Designing an antibody Fv against a Bacteroidales Rhs protein

The target is type IV secretion protein Rhs from Bacteroidales, possibly a single domain of it: MKRLLVAAILAMLSASLSQAQTITDSGYRTVGYISSDGTIQDSGYATIGHIRSDGTIQDRNYKTIGRLKSNGTVQDSGYRTAGHIRKDGTVLDSSYRTIGHVKEDGSVLDSSYRTIGHAKGIPLQWAALYFFFKL

The starting antibody Fv is: VH: QVQLQQSGPRLVRPSQTLSLTCAISGDSITSEKVLWSWIRQSPSRGLEWLGRTFYKDRWNNDYAVSVKSRITVNPDTSRNQFTLQLNSVTPEDTALYYCARKIDTDELDAFDYWGQGTLVTVSS VL: QSALTQPASVSGSPGQSITISCTGTSSDVLLGGDVSWYQQHPDKAPKVLLYDVSKRPSGVSSRFSGSKSGNTASLTISGLQAEDQADYHCSSLDRGNFWVFGGGTKLTVL

The two are predicted to dock like this:
């Protein structure tokens, strides 16, 4: 009885510990983390925000600060377009000008194709939200 | 069964203020993901978005650049209605004015309910 | 002058398909995923046909379809019917903050 309960607790702890993916700068220095549940943390593991499965973007207190629409449009909390994220990883500002790229290998590039960071194992749209939008 | 019912004067003299009211039934003016808008239509310019009001933590407004210096859109929560005020009108402001609801969800992202329209003539 | 360009008129016969174009400017108004289309019969308010380029609201016939290629969106009406005779307006965001409408296209059903 006690051994089965301890095993169940350890299994739950192990599952929770495997969820965060690292975000780095261009030099591979850690700048943050995004967990598979959409929780965003700084390099000290302090929660700074959340991306919900319905596209809702929240601050550390779960107040809605923006939205990623299903068509790739990024909105602020006032229903104003902040920019766009295309399915190919191209990131646009609110005037449809290219401001960067997120590649499938996790490379994050500016509009001149210079590497500005890395987000391997993170969905392209979430990486774009982190690097290009101040939400 | 949302309905938008417009009211207001149909004749306004140049330099005066155009004022229209849109009464909402079947929805609340404070509904989430909904923006209350004014749009006008003329033969020379077609449909023209003028501005909006909406509630998100507080009342918010956005106005088209072309009218920003002259326009005010005001909510009235107690009457479940919103108004358009357009100052210093000229004959170029002669148009058919609509209020409209903008719904902003993944299931619908459009102006889905419109008032009946009010033809406002600006003339001496 | 509208920031979205539509042909002034198009015509077709019952049963045919027609396409109405909507093109944004390349510098200030680019068509993204926020394109919508409205049908307007005489003396009536506009009615939404499509949103997000190609999605149909509930109750809108599948004869209406939409697409976008580059900076041009298209509304296609298949199986043209007499009641399709109306004005058609495209709409999109201008610089991401303000809605703009095309100048409108009058469809005549011959």
């Amino acid at each position: 009885m006690k051994r089965l309960l301890v095993a169940a607790i350890l299994a739950m702890l192990s599952a929770s510990l495997s969820q965060a993916q690292t975000i780095t700068d261009s030099g591979y220095r850690t700048v943050g983390y995004i967990s598979s549940d959409g929780t965003i943390q700084d390099s000290g593991y302090a929660t700074i925000g959340h991306i919900r499965s319905d596209g809702t973007i929240q601050d550390r207190n779960y107040k809605t600060i923006g939205r990623l629409k299903s068509n790739g449009t990024v909105q602020d909390s006032g229903y104003r377009t902040a920019g766009h994220i295309r399915k190919d990883g191209t990131v646009l500002d609110s005037s449809y000008r290219t401001i960067g790229h997120v590649k499938e290998d996790g490379s994050v590039l500016d509009s001149s194709y210079r590497t500005i960071g890395h987000a391997k194992g993170i969905p392209l749209q979430w990486a774009a939200l982190y690097f290009f939008f101040k939400l | 069964q949302v309905q938008l019912q417009q009211s207001g004067p149909r004749l306004v003299r140049p330099s005066q203020t155009l004022s229209l009211t849109c009464a909402i039934s079947g929805d609340s003016i404070t509904s989430e993901k909904v923006l209350w808008s004014w749009i006008r239509q003329s033969p020379s310019r077609g449909l023209e978005w003028l501005g909006r009001t909406f509630y998100k933590d507080r009342w918010n407004n956005d106005y088209a650049v072309s009218v920003k210096s002259r326009i005010t859109v005001n909510p009235d929560t107690s009457r479940n209605q919103f108004t358009l005020q357009l100052n210093s009108v000229t004959p170029e402001d002669t148009a058919l004015y609509y209020c409209a609801r903008k719904i902003d969800t993944d299931e619908l992202d459009a102006f889905d309910y419109w008032g009946q329209g009010t033809l406002v003539t600006v003339s001496s | 002058q509208s920031a979205l360009t539509q042909p002034a008129s198009v015509s077709g016969s019952p049963g045919q398909s027609i396409t109405i174009s909507c093109t944004g400017t390349s510098s200030d108004v680019l068509l993204g995923g926020d394109v919508s289309w409205y049908q307007q019969h005489p003396d009536k308010a506009p009615k939404v046909l499509l949103y997000d380029v190609s999605k149909r609201p509930s109750g809108v016939s599948s004869r209406f379809s939409g697409s976008k290629s580059g900076n041009t969106a298209s509304l296609t009406i298949s199986g043209l019917q007499a009641e399709d005779q109306a004005d058609y307006h495209c709409s999109s965001l201008d610089r991401g903050n303000f809605w703009v409408f095309g100048g409108g296209t009058k469809l005549t059903v011959l």

Binder residues carry H: for the heavy chain or L: for the light chain, and target residues have no prefix. Numbering runs sequentially along each chain rather than by an antibody scheme. All structures and binding effects here are computed predictions, not laboratory findings.

The site spans strands and loops. Initially, heavy-chain residues gather around Y79, aspartates pair with the basic R67, K69 and R80, and the light chain reaches N71, T81 and Y96. Each variant is built on the current lead, beginning with the starting design.

H:F54 in CDR-H2 rests against G78 and Y79. Does H:F54L leave the target bound more firmly?

Result: No, less firmly, by prediction. The variant cannot be placed reliably, but leucine probably covers this loop less well than a flat ring does.

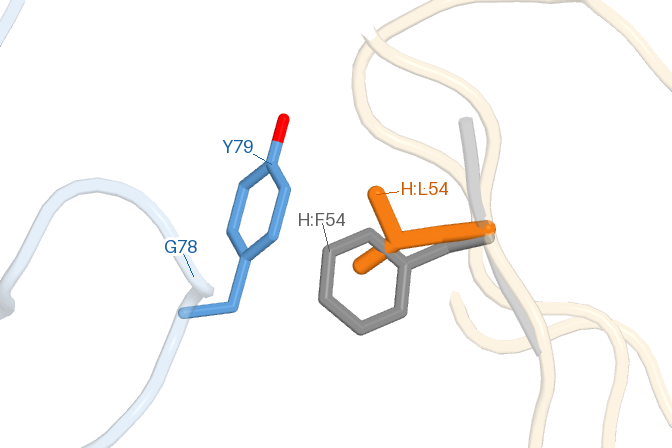
H:F54L is overlaid on the earlier pose beside G78 and Y79, with the old side chain gray, the new one orange and target residues blue. These views use one predicted model apiece and draw its polar contacts as dashes; the description keeps to bonds found in a majority of the models.

H:E32 in CDR-H1 only grazes Y79. Does the H:E32F variant lose or gain affinity?

Result: It loses predicted affinity. No dependable pose emerges, and the glutamate's faint contact does not explain the loss.

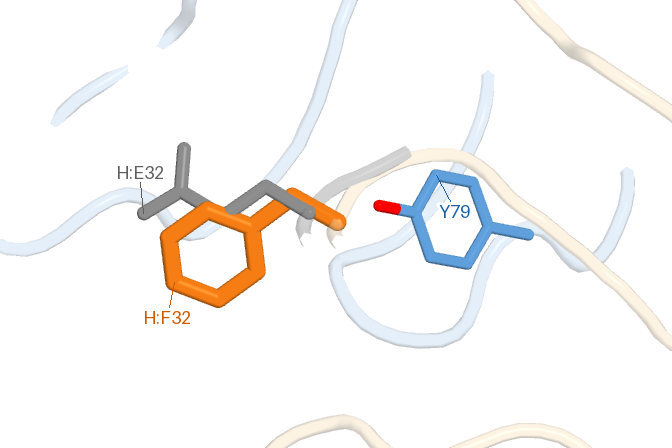
H:E32F is shown with Y79.

H:L35 in CDR-H1 lies against Y79, while L:G96 in CDR-L3 hydrogen-bonds to T81 through its backbone. Is binding enhanced by H:L35I together with L:G96L?

Result: No, predicted binding is diminished, and the arrangement is uncertain. Isoleucine's earlier branching may fit Y79 poorly, or leucine may disturb a backbone shape that glycine allows; the effects cannot be separated.

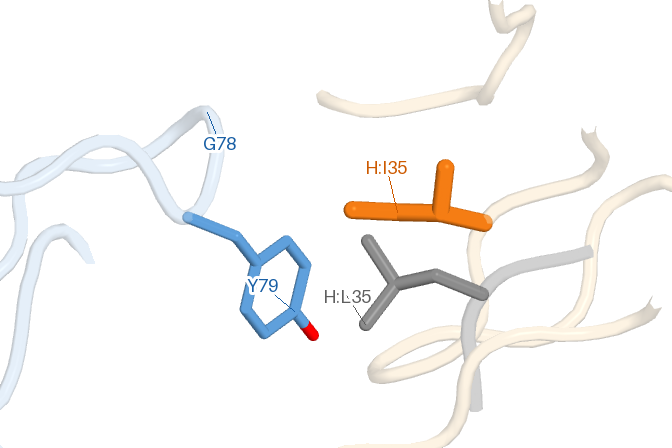
H:L35I is shown with G78 and Y79.

H:T105 in CDR-H3 brushes R67. What is the expected outcome of H:T105V?

Result: Binding is likely impaired, with no trustworthy pose to inspect. Valine keeps threonine's shape but lacks its hydroxyl, which might support the loop between the contacting H:D104 and H:D106.

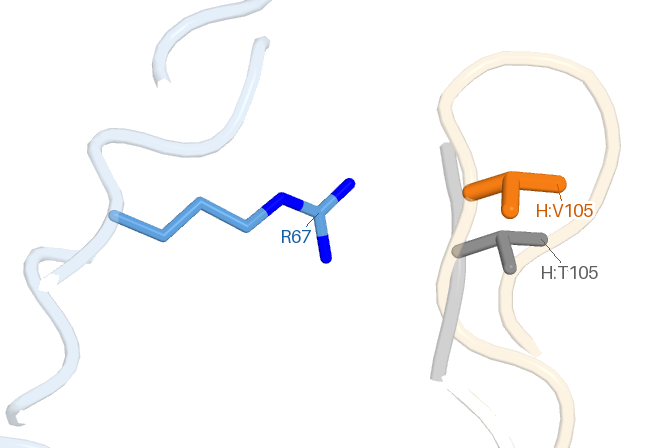
H:T105V is shown with R67.

In CDR-L1, the backbone of L:G33 hydrogen-bonds to N71, while L:D34 forms a salt bridge with K69 and hydrogen bonds with N71 and T73. Does a variant with L:G33E and L:D34I bind less well than the current lead?

Result: No, it is predicted to bind better, and both replacements are kept. L:E33 just skims N71, and L:I34 sits against T73. Nonpolar packing may serve better here than polar bonds that require shedding water, though neither replacement can be credited alone.

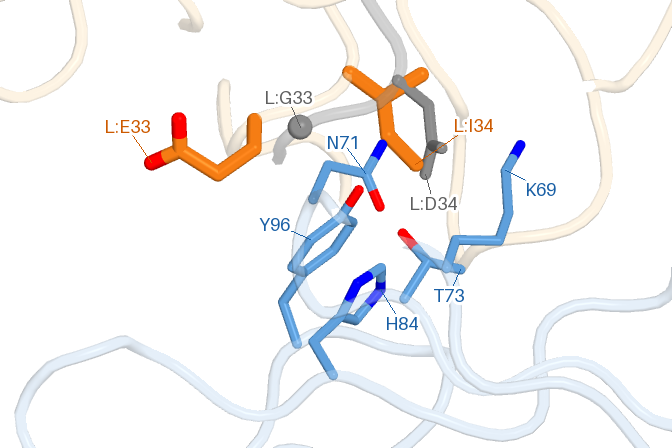
L:G33E and L:D34I are shown with K69, N71, T73, H84 and Y96.

H:D104 in CDR-H3 forms salt bridges with R67 and K69, hydrogen-bonds to Q75 and touches Y79, and its backbone also bonds to R67. Does H:D104L give a firmer hold on the target?

Result: No, the modelled hold is far weaker, and the pose is unresolved. Leucine offers neither charge nor side-chain hydrogen bonds, which probably leaves this basic patch poorly partnered.

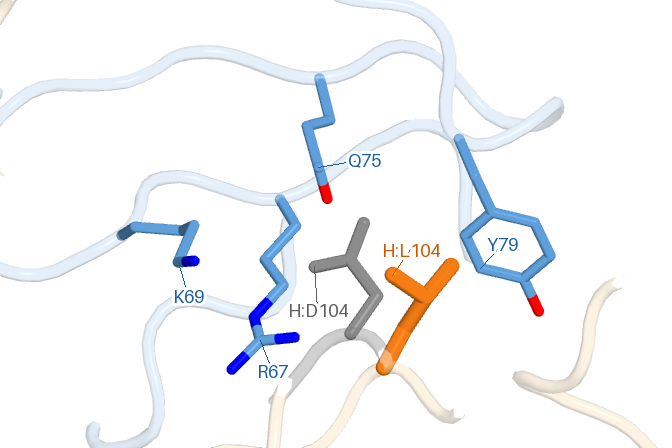
H:D104L is shown with R67, K69, Q75 and Y79.

H:K33 in CDR-H1 bonds to Y79 through its own backbone. Does H:K33F lose or gain affinity?

Result: It gains predicted affinity and becomes the current lead. Phenylalanine keeps the backbone bond and packs against R67 and Y79. The ring likely supplies a useful flat surface, and removing a positive charge near R67 may also help.

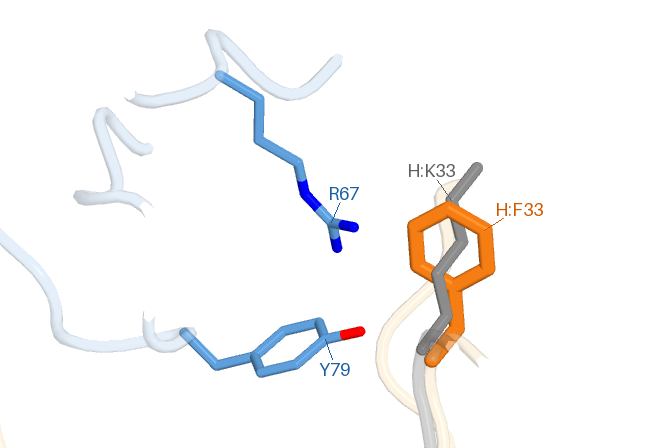
H:K33F is shown with R67 and Y79.

L:L93 in CDR-L3 leans on Y96. Is binding enhanced by L:L93Y?

Result: Yes, computed binding is enhanced, and the replacement is carried forward. Tyrosine lies against R80 and T81, hydrogen-bonds to the T81 backbone and bonds to Y96 through its own backbone. L:F98 now meets R80, while L:N97 loses its bond to T81. A longer ring with a polar tip seems to suit this partly polar surface.

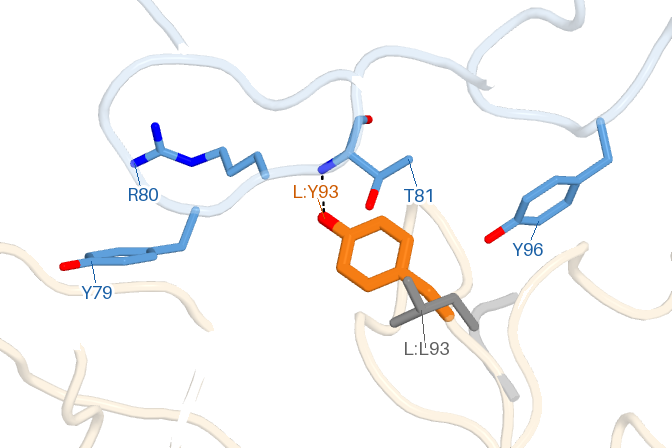
L:L93Y is shown with Y79, R80, T81 and Y96.

H:D104 still engages R67, K69, Q75 and Y79. What outcome is expected from H:D104W?

Result: Binding is likely impaired severely, and no reliable placement is found. Since leucine also fares badly, the likeliest cause is the loss of a compact negative charge.

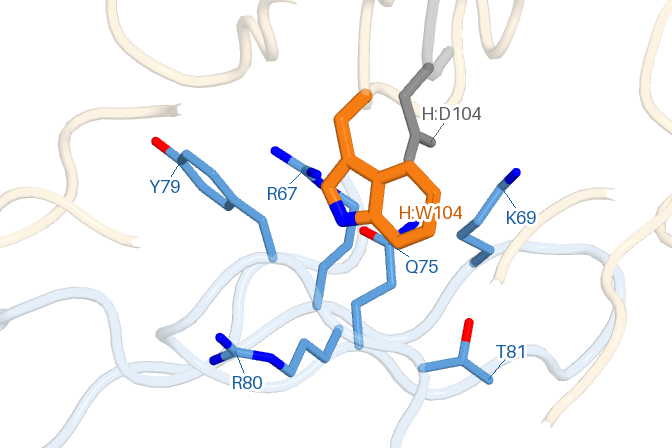
H:D104W is shown with R67, K69, Q75, Y79, R80 and T81.

L:L31 in CDR-L1 makes no lasting contact with the target. Does L:L31F bind less well than the current lead?

Result: Yes, less well, by prediction. The ring scarcely reaches Y96. L:R95 gains a hydrogen bond to S95, but L:E33 loses the packing it has by now on L92 and Y96, and L:I34 loses its packing on N71. The ring may be displacing its neighbours.

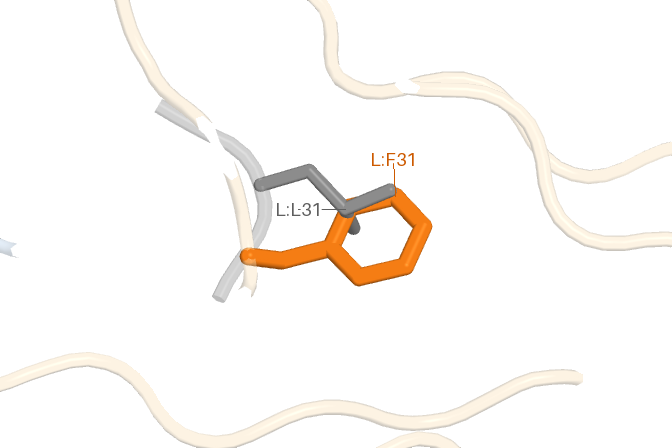
L:L31F is shown with no target residue near enough to draw.

H:F33 lies against R67 and Y79, while L:L31 has no stable partner. Do H:F33W and L:L31H together leave the target bound more firmly?

Result: No, far less firmly in the model. Tryptophan keeps the phenylalanine's contacts, and histidine meets Y96. L:E33 gains contact with N71 but gives up H84, L92 and a salt bridge to R86. That shift may explain the loss, though a cost from tryptophan cannot be excluded.

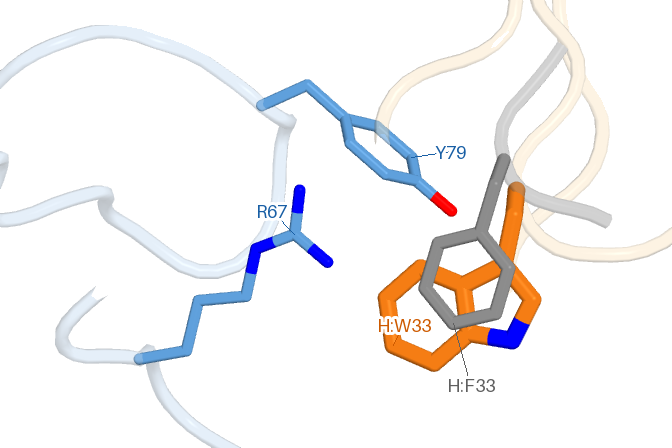
H:F33W is shown with R67 and Y79.

In the current lead, L:E33 pairs with R86 and rests on H84, L92 and Y96, while L:Y93 engages R80, T81 and Y96. Does combining L:E33W with L:Y93A lose or gain affinity?

Result: It loses a great deal of predicted affinity. Tryptophan touches R86 and Y96 but cannot form the salt bridge, alanine holds no consistent contact, and L:I34 slips off N71. Both the missing charge and the missing tyrosine could contribute.

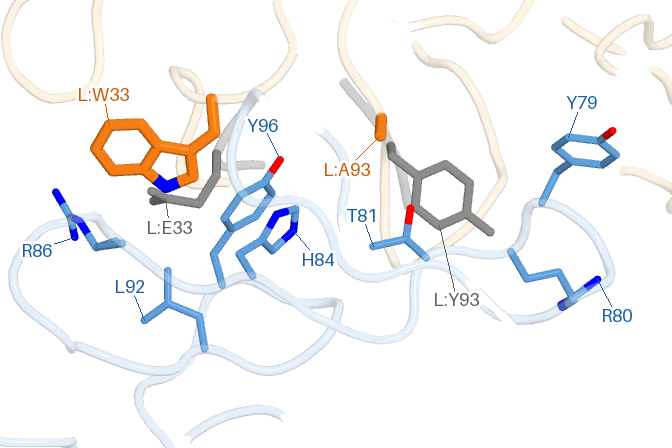
L:E33W and L:Y93A are shown with Y79, R80, T81, H84, R86, L92 and Y96.

L:I34 now sits against N71 and H84, and L:Y93 against R80 and T81. Is binding enhanced by L:I34D with L:Y93K?

Result: No, modelled binding is diminished. The restored aspartate only grazes Y96, and lysine hydrogen-bonds to T81 and the Y79 backbone. Elsewhere, L:N97 meets R80, L:R95 bonds to S95 but nears the like-charged R97, and H:K56 and L:E33 lose some packing. The new polar bonds apparently fail to repay the lost packing, although neither replacement is isolated.

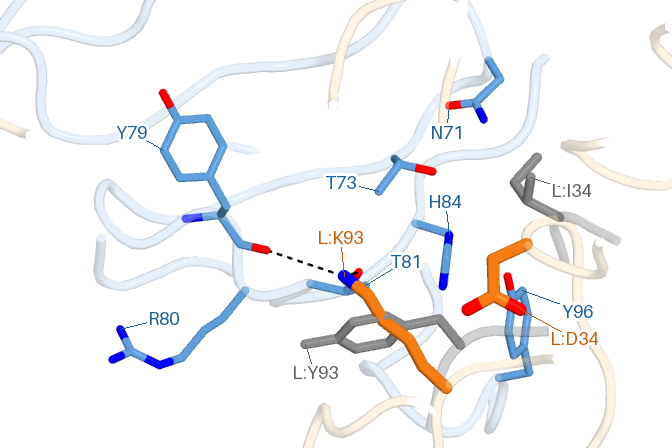
L:I34D and L:Y93K are shown with N71, T73, Y79, R80, T81, H84 and Y96.

H:E32 remains at the fringe of Y79. What is the expected outcome of H:E32D?

Result: Binding is likely comparable, and the current lead stays. Aspartate touches Y79 just as lightly, and L:R95 gains a bond to S95. Given the loss with phenylalanine, this position may prefer an acidic or polar residue.

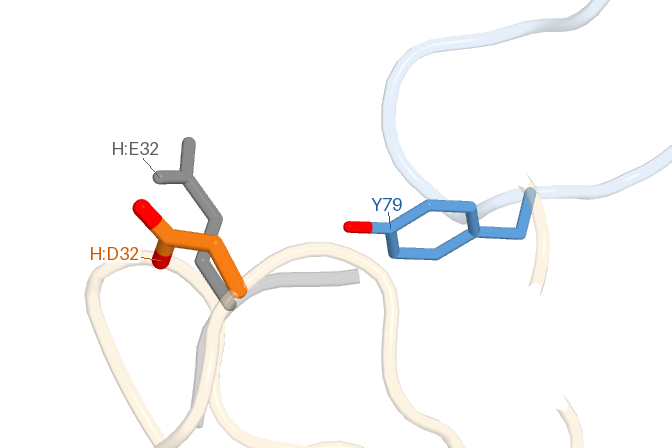
H:E32D is shown with Y79.

The best design overall carries H:K33F, L:G33E, L:D34I and L:L93Y. It is predicted to bind far better than the start, with a confidently modelled interface.

Its sequence is: VH: QVQLQQSGPRLVRPSQTLSLTCAISGDSITSEFVLWSWIRQSPSRGLEWLGRTFYKDRWNNDYAVSVKSRITVNPDTSRNQFTLQLNSVTPEDTALYYCARKIDTDELDAFDYWGQGTLVTVSS VL: QSALTQPASVSGSPGQSITISCTGTSSDVLLGEIVSWYQQHPDKAPKVLLYDVSKRPSGVSSRFSGSKSGNTASLTISGLQAEDQADYHCSSYDRGNFWVFGGGTKLTVL

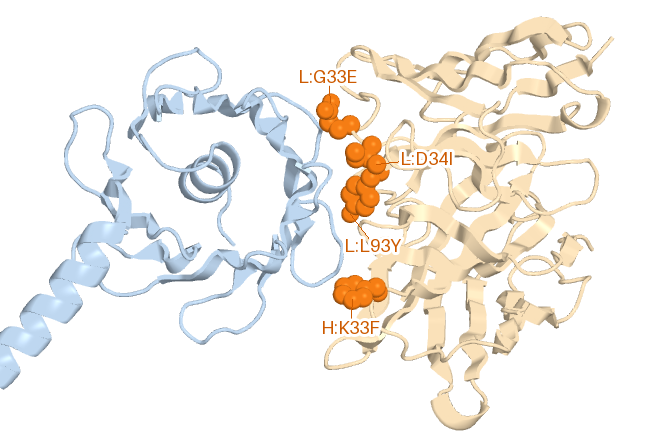
The whole final complex is shown with the target pale blue, the binder pale orange and the changed side chains as orange spheres.

The predictions favor a binder that meets this target's basic residues with acids and its loops with aromatic rings. On the heavy chain, they favor aspartate at H:104 between R67 and K69, and phenylalanine at H:33 and H:54 around Y79. On the light chain, they favor tyrosine at L:93 against R80 and T81 and, as a pair, glutamate at L:33 near R86 with isoleucine at L:34 against N71 and H84.

They disfavor hydrophobic replacements at H:104 most clearly, along with phenylalanine at H:32, leucine at H:54 and valine at H:105. Rings at L:31 also look best avoided, since both variants carrying one lose contacts made by L:E33.